# Nanobody swaps against the CapF C-terminal domain

Target, a capsular polysaccharide assembling protein CapF C-terminal domain from Alphaproteobacteria: MIIKDIKKNFEDDRGIITDIITKERIDYVTIITNKKGAIRGNHYHKETIQYLYVLEGSILVASQFEGKEIEKKILNAGSLLFNEAYERHAIKSMEDSKLLILTRGLRGGKDYESDTYKLASPLIT

Starting binder, a 119-residue nanobody (VHH): QVQLVESGGGLVQAGGTLKLSCAASGSMDSFLSMAWYRQAPGKQRELVASIVRKGIKVYADSVKGRFTISKDNAENTLYLRMNSLKPEDTAVYYCKAIIDDESGLNFYWGQGTQVTVSS

The predicted pose of the binder on its target:
């Protein structure tokens, strides 16, 4: 998994400006809220490109490439996550959380699930 | 700023071989990931092959056993050797890099190189 703690671009008495992602076409911008303990993912994608930014709270992230060991990390607010294509991944909300999902894919509509391949053995339960 | 320039595309008969190159304008030592993607007309851009952290190589199911990804850090170049080409491999091929630098996490795409496989 690729993780970056995103640094602010500018701060003054009015607040902070932060660029989360640059130089990438984004077709969908989605907000997800999670209650503590919620689990999402346990899958991989072949074509969909997604970036996850933690707006609020914290999440446990697990990932695995086929034939490799499972990696786990806690992400807090301000972290950007990218999982590669064919990278198996799951998240568990460690507290109430709010996530920003940035998606690059084909066509409009709600057909994300057509490129979602569920794992027989979940990474997080 | 990093620039990625693909080359080596062209017209080839089915069963043929091509080698694609992606020249990076800066040192690849700071790259977290480099990949080849492709896009056929009317289709979504899809992974072909990637080199991710720790040198792990990932291949799409459709190209496994036929294509080989490699990189040369001294030449700042990513390669894709494509063997046993099929008409279904016809697409524009794009190089992608993910770079962690002082400005943050940056995502770069090349302009693409056309590969056309005739029957």
């Amino acid at each position: 998994m690729i993780i970056k703690d995103i640094k602010k671009n500018f701060e003054d008495d009015r607040g902070i400006i932060t660029d989360i992602i640059t130089k990438e076409r984004i077709d969908y911008v989605t907000i997800i809220t999670n209650k503590k303990g919620a689990i999402r993912g346990n899958h991989y994608h072949k074509e969909t490109i997604q970036y996850l930014y933690v707006l609020e709270g914290s999440i446990l992230v697990a990932s695995q490439f086929e034939g490799k060991e499972i990696e786990k990390k806690i992400l807090n607010a301000g972290s950007l996550l990218f999982n590669e294509a064919y990278e198996r991944h799951a998240i568990k909300s460690m507290e109430d959380s709010k996530l920003l999902i940035l998606t690059r894919g084909l066509r409009g509509g709600k057909d994300y699930e057509s490129d979602t391949y569920k794992l027989a053995s979940p990474l997080i339960t | 700023q990093v620039q990625l320039v693909e080359s080596g595309g062209g017209l080839v008969q089915a069963g043929g071989t091509l080698k694609l190159s992606c020249a990076a304008s800066g040192s690849m030592d700071s790259f977290l990931s480099m990949a080849w993607y492709r896009q056929a007309p009317g289709k979504q851009r899809e992974l072909v092959a990637s080199i991710v952290r720790k040198g792990i190589k990932v291949y799409a199911d459709s190209v496994k056993g036929r294509f080989t990804i490699s990189k040369d850090n001294a030449e700042n170049t990513l390669y894709l050797r494509m063997n046993s080409l099929k008409p279904e491999d016809t697409a524009v091929y794009y190089c992608k890099a993910i770079i962690d630098d002082e400005s943050g996490l940056n995502f770069y795409w090349g302009q693409g190189t056309q590969v056309t496989v005739s029957s």

The target site combined strand residues, including Ile2, Lys4, Tyr51 and Phe82, with loop residues such as Asp19 to Glu24, Phe65 and Glu84 to Tyr86. Numbering ran sequentially along each chain, without an antibody scheme.

All structures and outcomes were computed rather than measured, with each effect drawn from a comparison of predicted interfaces. A script chose the swaps, making each candidate from the incumbent, the best design so far.

## D100M+L105P+F107L

In the binder's CDR3, Asp100 formed a salt bridge with target Lys4, Leu105 lay against target Ile2 and Lys4, and Phe107 against target Ile21 and Tyr51. In summary, the prediction was a neutral change.

Met100 found no stable partner, and Leu107 kept only Tyr51. Pro105 added target Phe82 and a backbone hydrogen bond to Lys4, perhaps offsetting those losses. The starting design remained the incumbent.

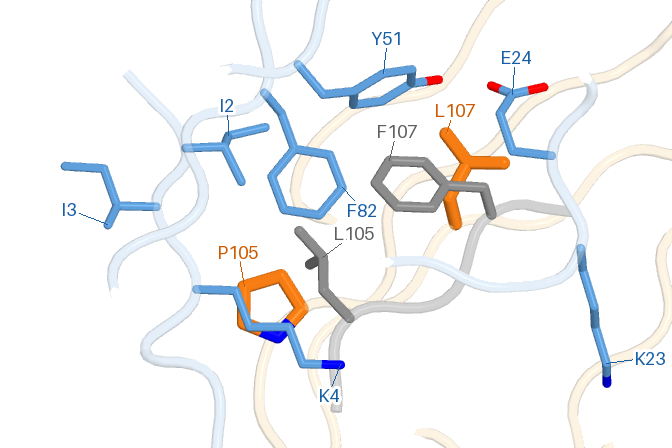
L105P and F107L with target Ile2, Lys4, Tyr51 and Phe82; old side chains are gray, new ones orange and target residues blue. Dashes in these pictures mark polar contacts in a single prediction; the text follows the consensus of the predictions, so the two can differ.

## S103T

Binder Ser103, in CDR3, had no lasting contact with the target. One would expect the S103T variant to bind about as tightly as the incumbent.

Thr103 was equally detached, so its extra methyl apparently had nothing to rest on. The swap was not kept.

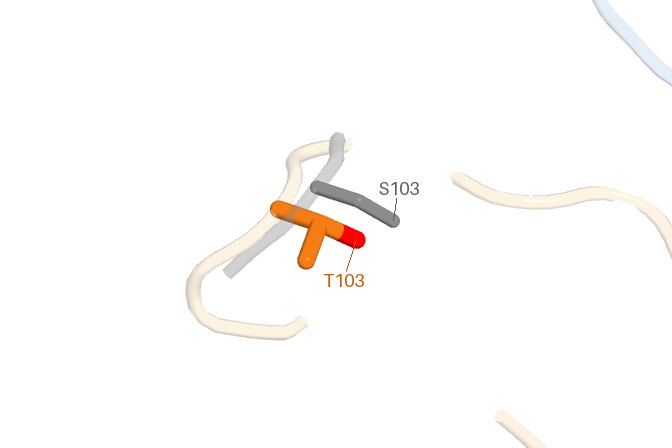
S103T, with no target residue close enough to draw.

## R53S+G104M+N106L

Binder Arg53, in CDR2, paired with target Glu71. In CDR3, Gly104 grazed target Lys4 and Asn106 hydrogen-bonded to target Thr22. This variant showed a predicted gain in affinity and became the incumbent.

Ser53 lost the salt bridge and Leu106 only brushed Thr22, but Met104 settled against target Asp19, Ile21 and Thr22. Binder residues 101 and 102 gained backbone hydrogen bonds to target Lys4, and Ser103 bonded backbone to backbone with target Lys7. A better-seated CDR3 may have outweighed the losses, though no swap was isolated.

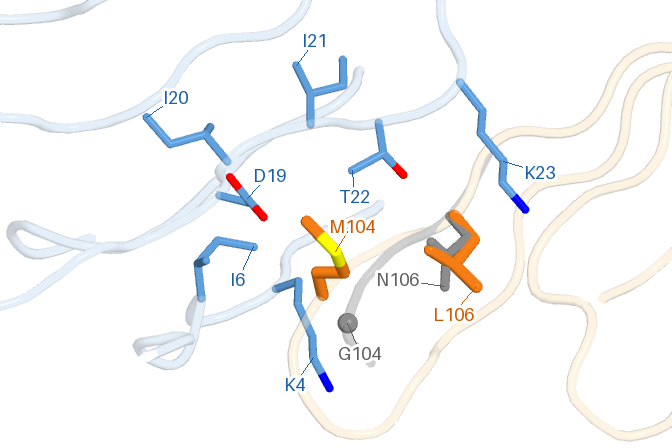
G104M and N106L with target Lys4, Asp19, Ile21 and Thr22.

## V58L+Y59H+K96L

In the binder's CDR2, Val58 rested on target Phe65 and Tyr86, and Tyr59 skimmed Tyr86. Lys96, in CDR3, lightly touched target Glu24, Ile49, Tyr51 and Phe82. The predicted outcome for binding was a steep decline, and the candidate was dropped.

Leu58 kept both aromatic partners, while His59 and Leu96 held none, and binder Leu32 left target Ile2. Removing a positive charge near Glu24 may have hurt, but these modest contact changes did not explain so large a fall.

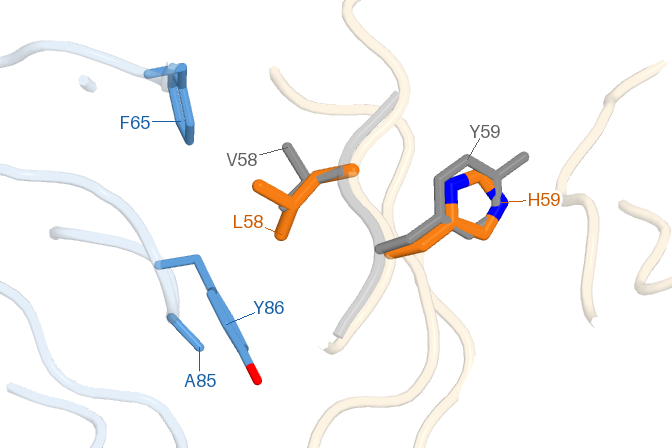
V58L and Y59H with target Phe65, Ala85 and Tyr86.

## S33Y+V52I+S103T

Binder Ser33, in CDR1, hydrogen-bonded to target Glu84. Val52, in CDR2, touched target Phe65 and Glu84, and Ser103 had its backbone bond to target Lys7. Once these swaps were introduced, the modelled interaction strengthened, and all three were carried forward.

Tyr33 kept the bond to Glu84 while packing against it and target Ile2 and Phe82. Ile52 retained Phe65, Thr103 added packing on Lys7, and binder Ser50 gained a bond to Glu84. Tyrosine plausibly suited this mixed surface, offering a ring for the nonpolar residues and a hydroxyl for the acid, but its share of the gain was unknown.

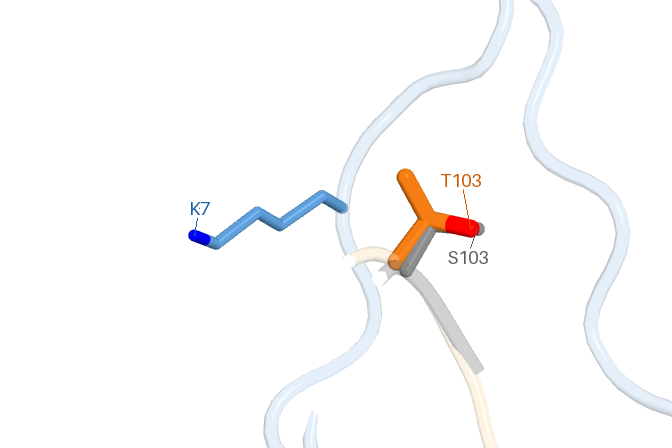
S103T with target Lys7.

## K96F+D100Q+M104Y

Binder Lys96 now formed a salt bridge with target Glu24 and a hydrogen bond with target Tyr51. Asp100 paired with target Lys4, and Met104 covered target Asp19 to Thr22. The computed result was a setback, so the incumbent stayed.

Phe96 merely grazed its partners, and Gln100 held Lys4 without a charge. Tyr104 kept Thr22 and bonded to target Asn9, while binder Thr103 lost target Lys7. Giving up two salt bridges and that backbone link probably contributed.

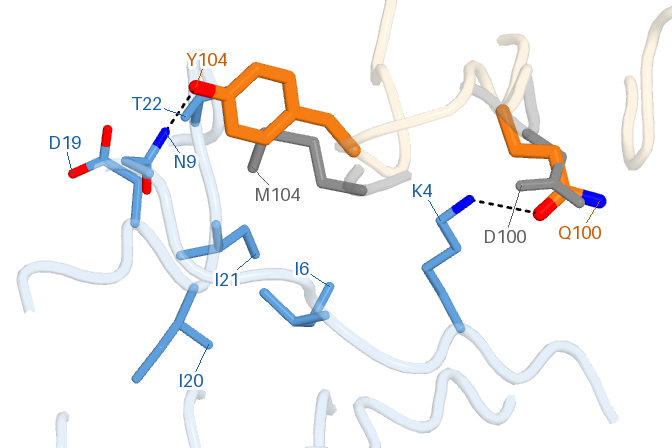
M104Y and D100Q with target Lys4, Asn9 and Asp19 to Thr22.

## M104I

Binder Met104 lay across target Asp19, Ile20, Ile21 and Thr22. The M104I variant was expected to bind about as tightly as the incumbent, and was not adopted.

Ile104 traded Thr22 for target Ile6 and kept the rest, apparently an even exchange between nonpolar side chains of similar size.

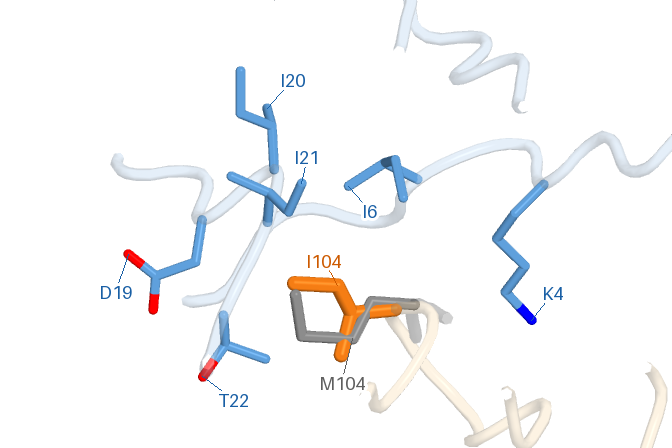
M104I with target Ile6 and Asp19 to Thr22.

## K96Y

Binder Lys96 bridged target Glu24 and Tyr51. Set against the target, the K96Y variant showed a predicted loss in affinity and was discarded.

Tyr96 hydrogen-bonded to both residues but could not form a salt bridge, and binder Leu47 slipped off target Glu84. This lone swap suggested that lysine's charge, or its slim shape, mattered beyond hydrogen bonding, consistent with the declines in the Leu96 and Phe96 candidates.

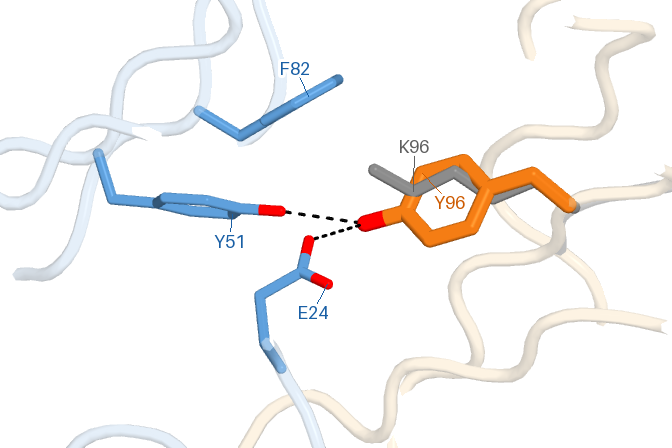
K96Y with target Glu24, Tyr51 and Phe82.

## S50A+D100S+L105K

Binder Ser50, in CDR2, hydrogen-bonded to target Glu84, while Asp100 and Leu105 both engaged target Lys4. With these changes, predicted binding declined, and the incumbent stood.

Ala50 and Ser100 only skimmed their former partners, and Lys105 just reached target Thr22. Binder Tyr37 picked up a bond to Glu84, but Thr103 lost target Lys7. Removing an acid and adding a base near Lys4 may have loosened CDR3.

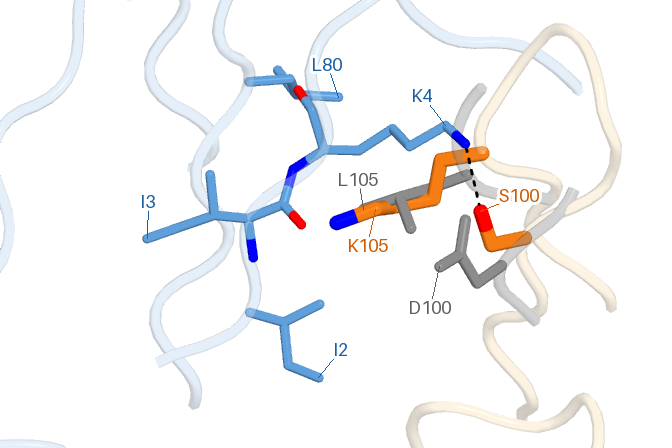
L105K and D100S with target Ile2, Ile3, Lys4 and Leu80.

## L32G+L105F+Y108W

Binder Leu32, in CDR1, rested on target Ile2. In CDR3, Leu105 touched target Lys4 and Tyr108 grazed target Lys23. Once these swaps were made, the modelled interaction weakened, and none was kept.

Phe105 spread over target Ile2, Ile3 and Lys4, and Trp108 leaned on Lys23. However, Gly32 nearly lost Ile2, binder Met104 left target Ile21, and binder Trp109 left target Arg104. The larger rings may have displaced their neighbours, or glycine may have made CDR1 too flexible.

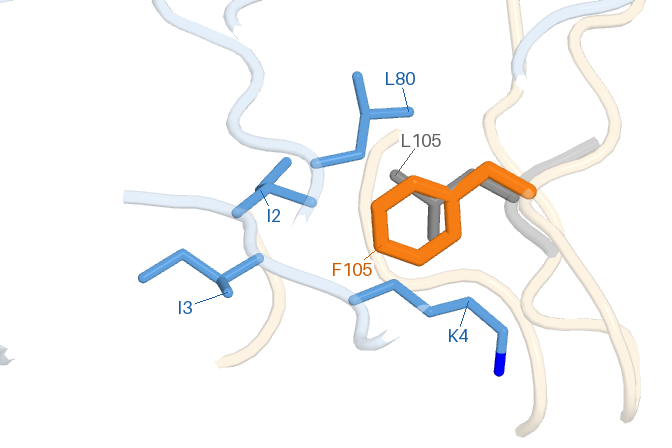
L105F with target Ile2, Ile3, Lys4 and Leu80.

## F107N

Binder Phe107 packed against target Ile21 and Tyr51. The prediction for F107N was an improvement, making it the new incumbent.

Asn107 hydrogen-bonded to target Tyr51 and the backbone of target Thr22, and rested against target Lys23. Its amide probably satisfied polar groups that neither phenylalanine nor leucine could. The gain came despite lost framework packing on target Ile49 and Glu84.

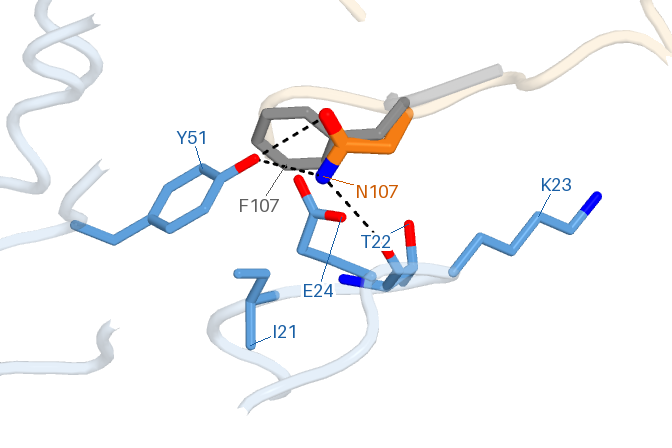
F107N with target Ile21 to Glu24 and Tyr51.

## M104R

Binder Met104 still covered target Asp19 to Thr22. One would expect the M104R variant to bind much as the incumbent did, so methionine stayed.

Arg104 gave up that packing for a hydrogen bond to target Asn9, while binder Asp100 and Glu102 gained contacts with target Lys4. These seemed to compensate, suggesting that position 104 did not need a nonpolar side chain.

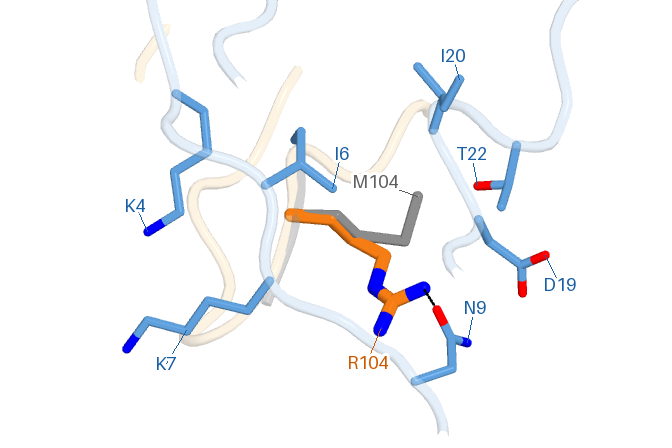
M104R with target Lys4, Asn9, Asp19 and Thr22.

## I56T+D100N+T103P

Binder Ile56, in CDR2, lay against target Phe65 and Lys68. Asp100 paired with target Lys4, and Thr103 both packed on and backbone-bonded to target Lys7. This variant showed a computed loss in affinity and was set aside.

Thr56 lost Phe65, Asn100 made only a hydrogen bond to Lys4, and Pro103 kept its backbone bond without the packing. Binder Glu102 took over the salt bridge, but Asp101 lost its backbone bond to Lys4 and Met104 left target Ile20 and Ile21. Reduced packing in both loops was a plausible cause.

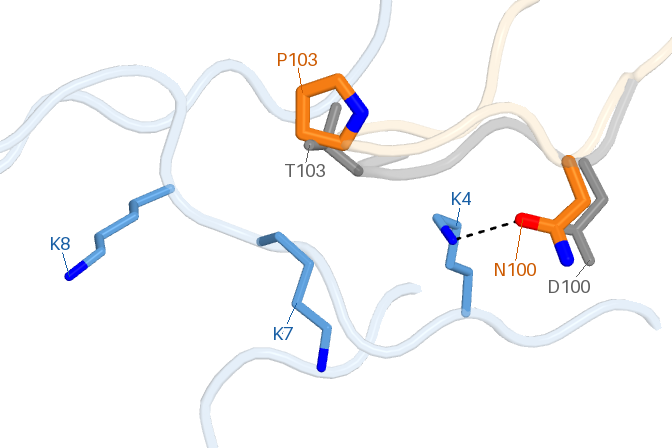
T103P and D100N with target Lys4, Lys7 and Lys8.

## L32A+E102S+M104R

Binder Leu32 touched target Ile2, Glu102 brushed target Lys4 and Lys7, and Met104 covered target Asp19 to Thr22. The predicted outcome was essentially no change, leaving the incumbent in place.

Ala32 only grazed Ile2, and Ser102 remained marginal. The binder's Arg104 packed on target Ile6 and hydrogen-bonded to target Asn9 and the backbones of Lys7 and Asp19, apparently replacing the lost packing with polar contacts.

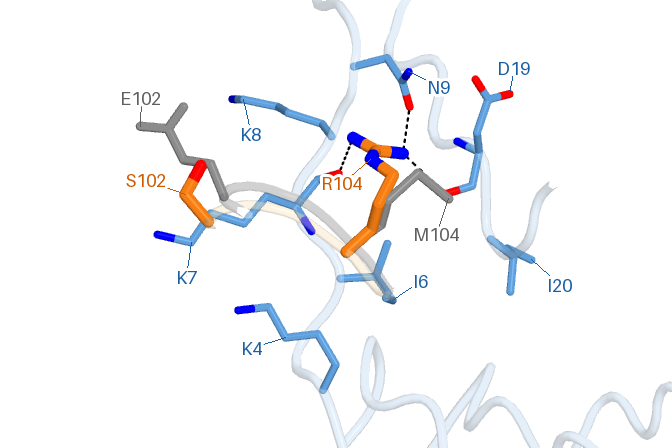
M104R and E102S with target Ile6, Lys7, Asn9 and Asp19.

## S30D

Binder Ser30, in CDR1, had no consistent partner on the target. With S30D introduced, the modelled interaction persisted largely unaltered.

Asp30 found no partner either, so its charge was probably too distant to matter. The swap was not retained.

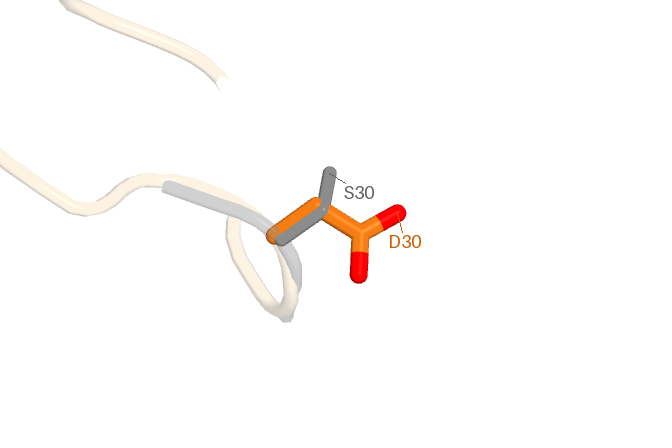
S30D, with no target residue near enough to show.

## The resulting design and the target's preferences

The overall best carried S33Y+V52I+R53S+S103T+G104M+N106L+F107N: QVQLVESGGGLVQAGGTLKLSCAASGSMDSFLYMAWYRQAPGKQRELVASIISKGIKVYADSVKGRFTISKDNAENTLYLRMNSLKPEDTAVYYCKAIIDDETMLLNYWGQGTQVTVSS

Its interface was modelled with confidence, and it was predicted to bind far better than the starting design.

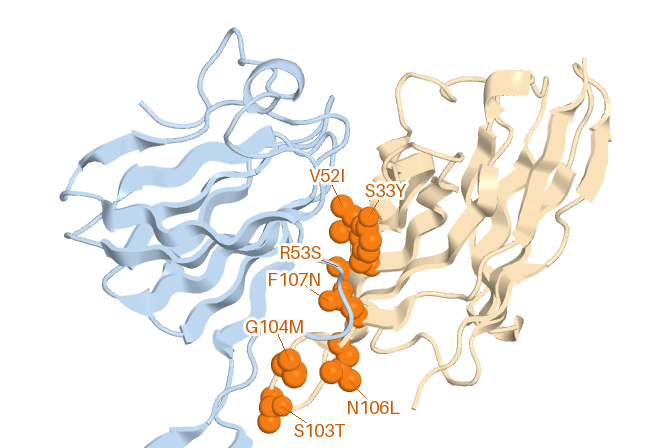
The whole final complex, with the target pale blue, the binder pale orange and side chains that differ from the start as orange spheres.

The predictions most clearly favored two polar CDR3 residues, both tested through single swaps: Lys96, pairing with target Glu24 and Tyr51, and Asn107, bonding to Tyr51 and the target's Thr22 backbone. Uncharged replacements at 96 and a nonpolar ring at 107 were the choices to avoid. Binder position 104 accepted methionine, isoleucine or arginine about equally, each a sizeable side chain able to reach the target.

Evidence from grouped swaps was less certain. It favored Tyr33 over target Ile2, Phe82 and Glu84, a Ser50 hydroxyl near Glu84, and aliphatic binder residues at 52, 56 and 58 against target Phe65. It also favored keeping CDR3's backbone bonds to target Lys4 and Lys7, with an acid at binder position 100 and leucine at 105, although one candidate replaced both without predicted cost. Rearranging this loop at the expense of its existing contacts tended to lower predicted affinity, and single swaps at positions out of the target's reach brought no predicted benefit.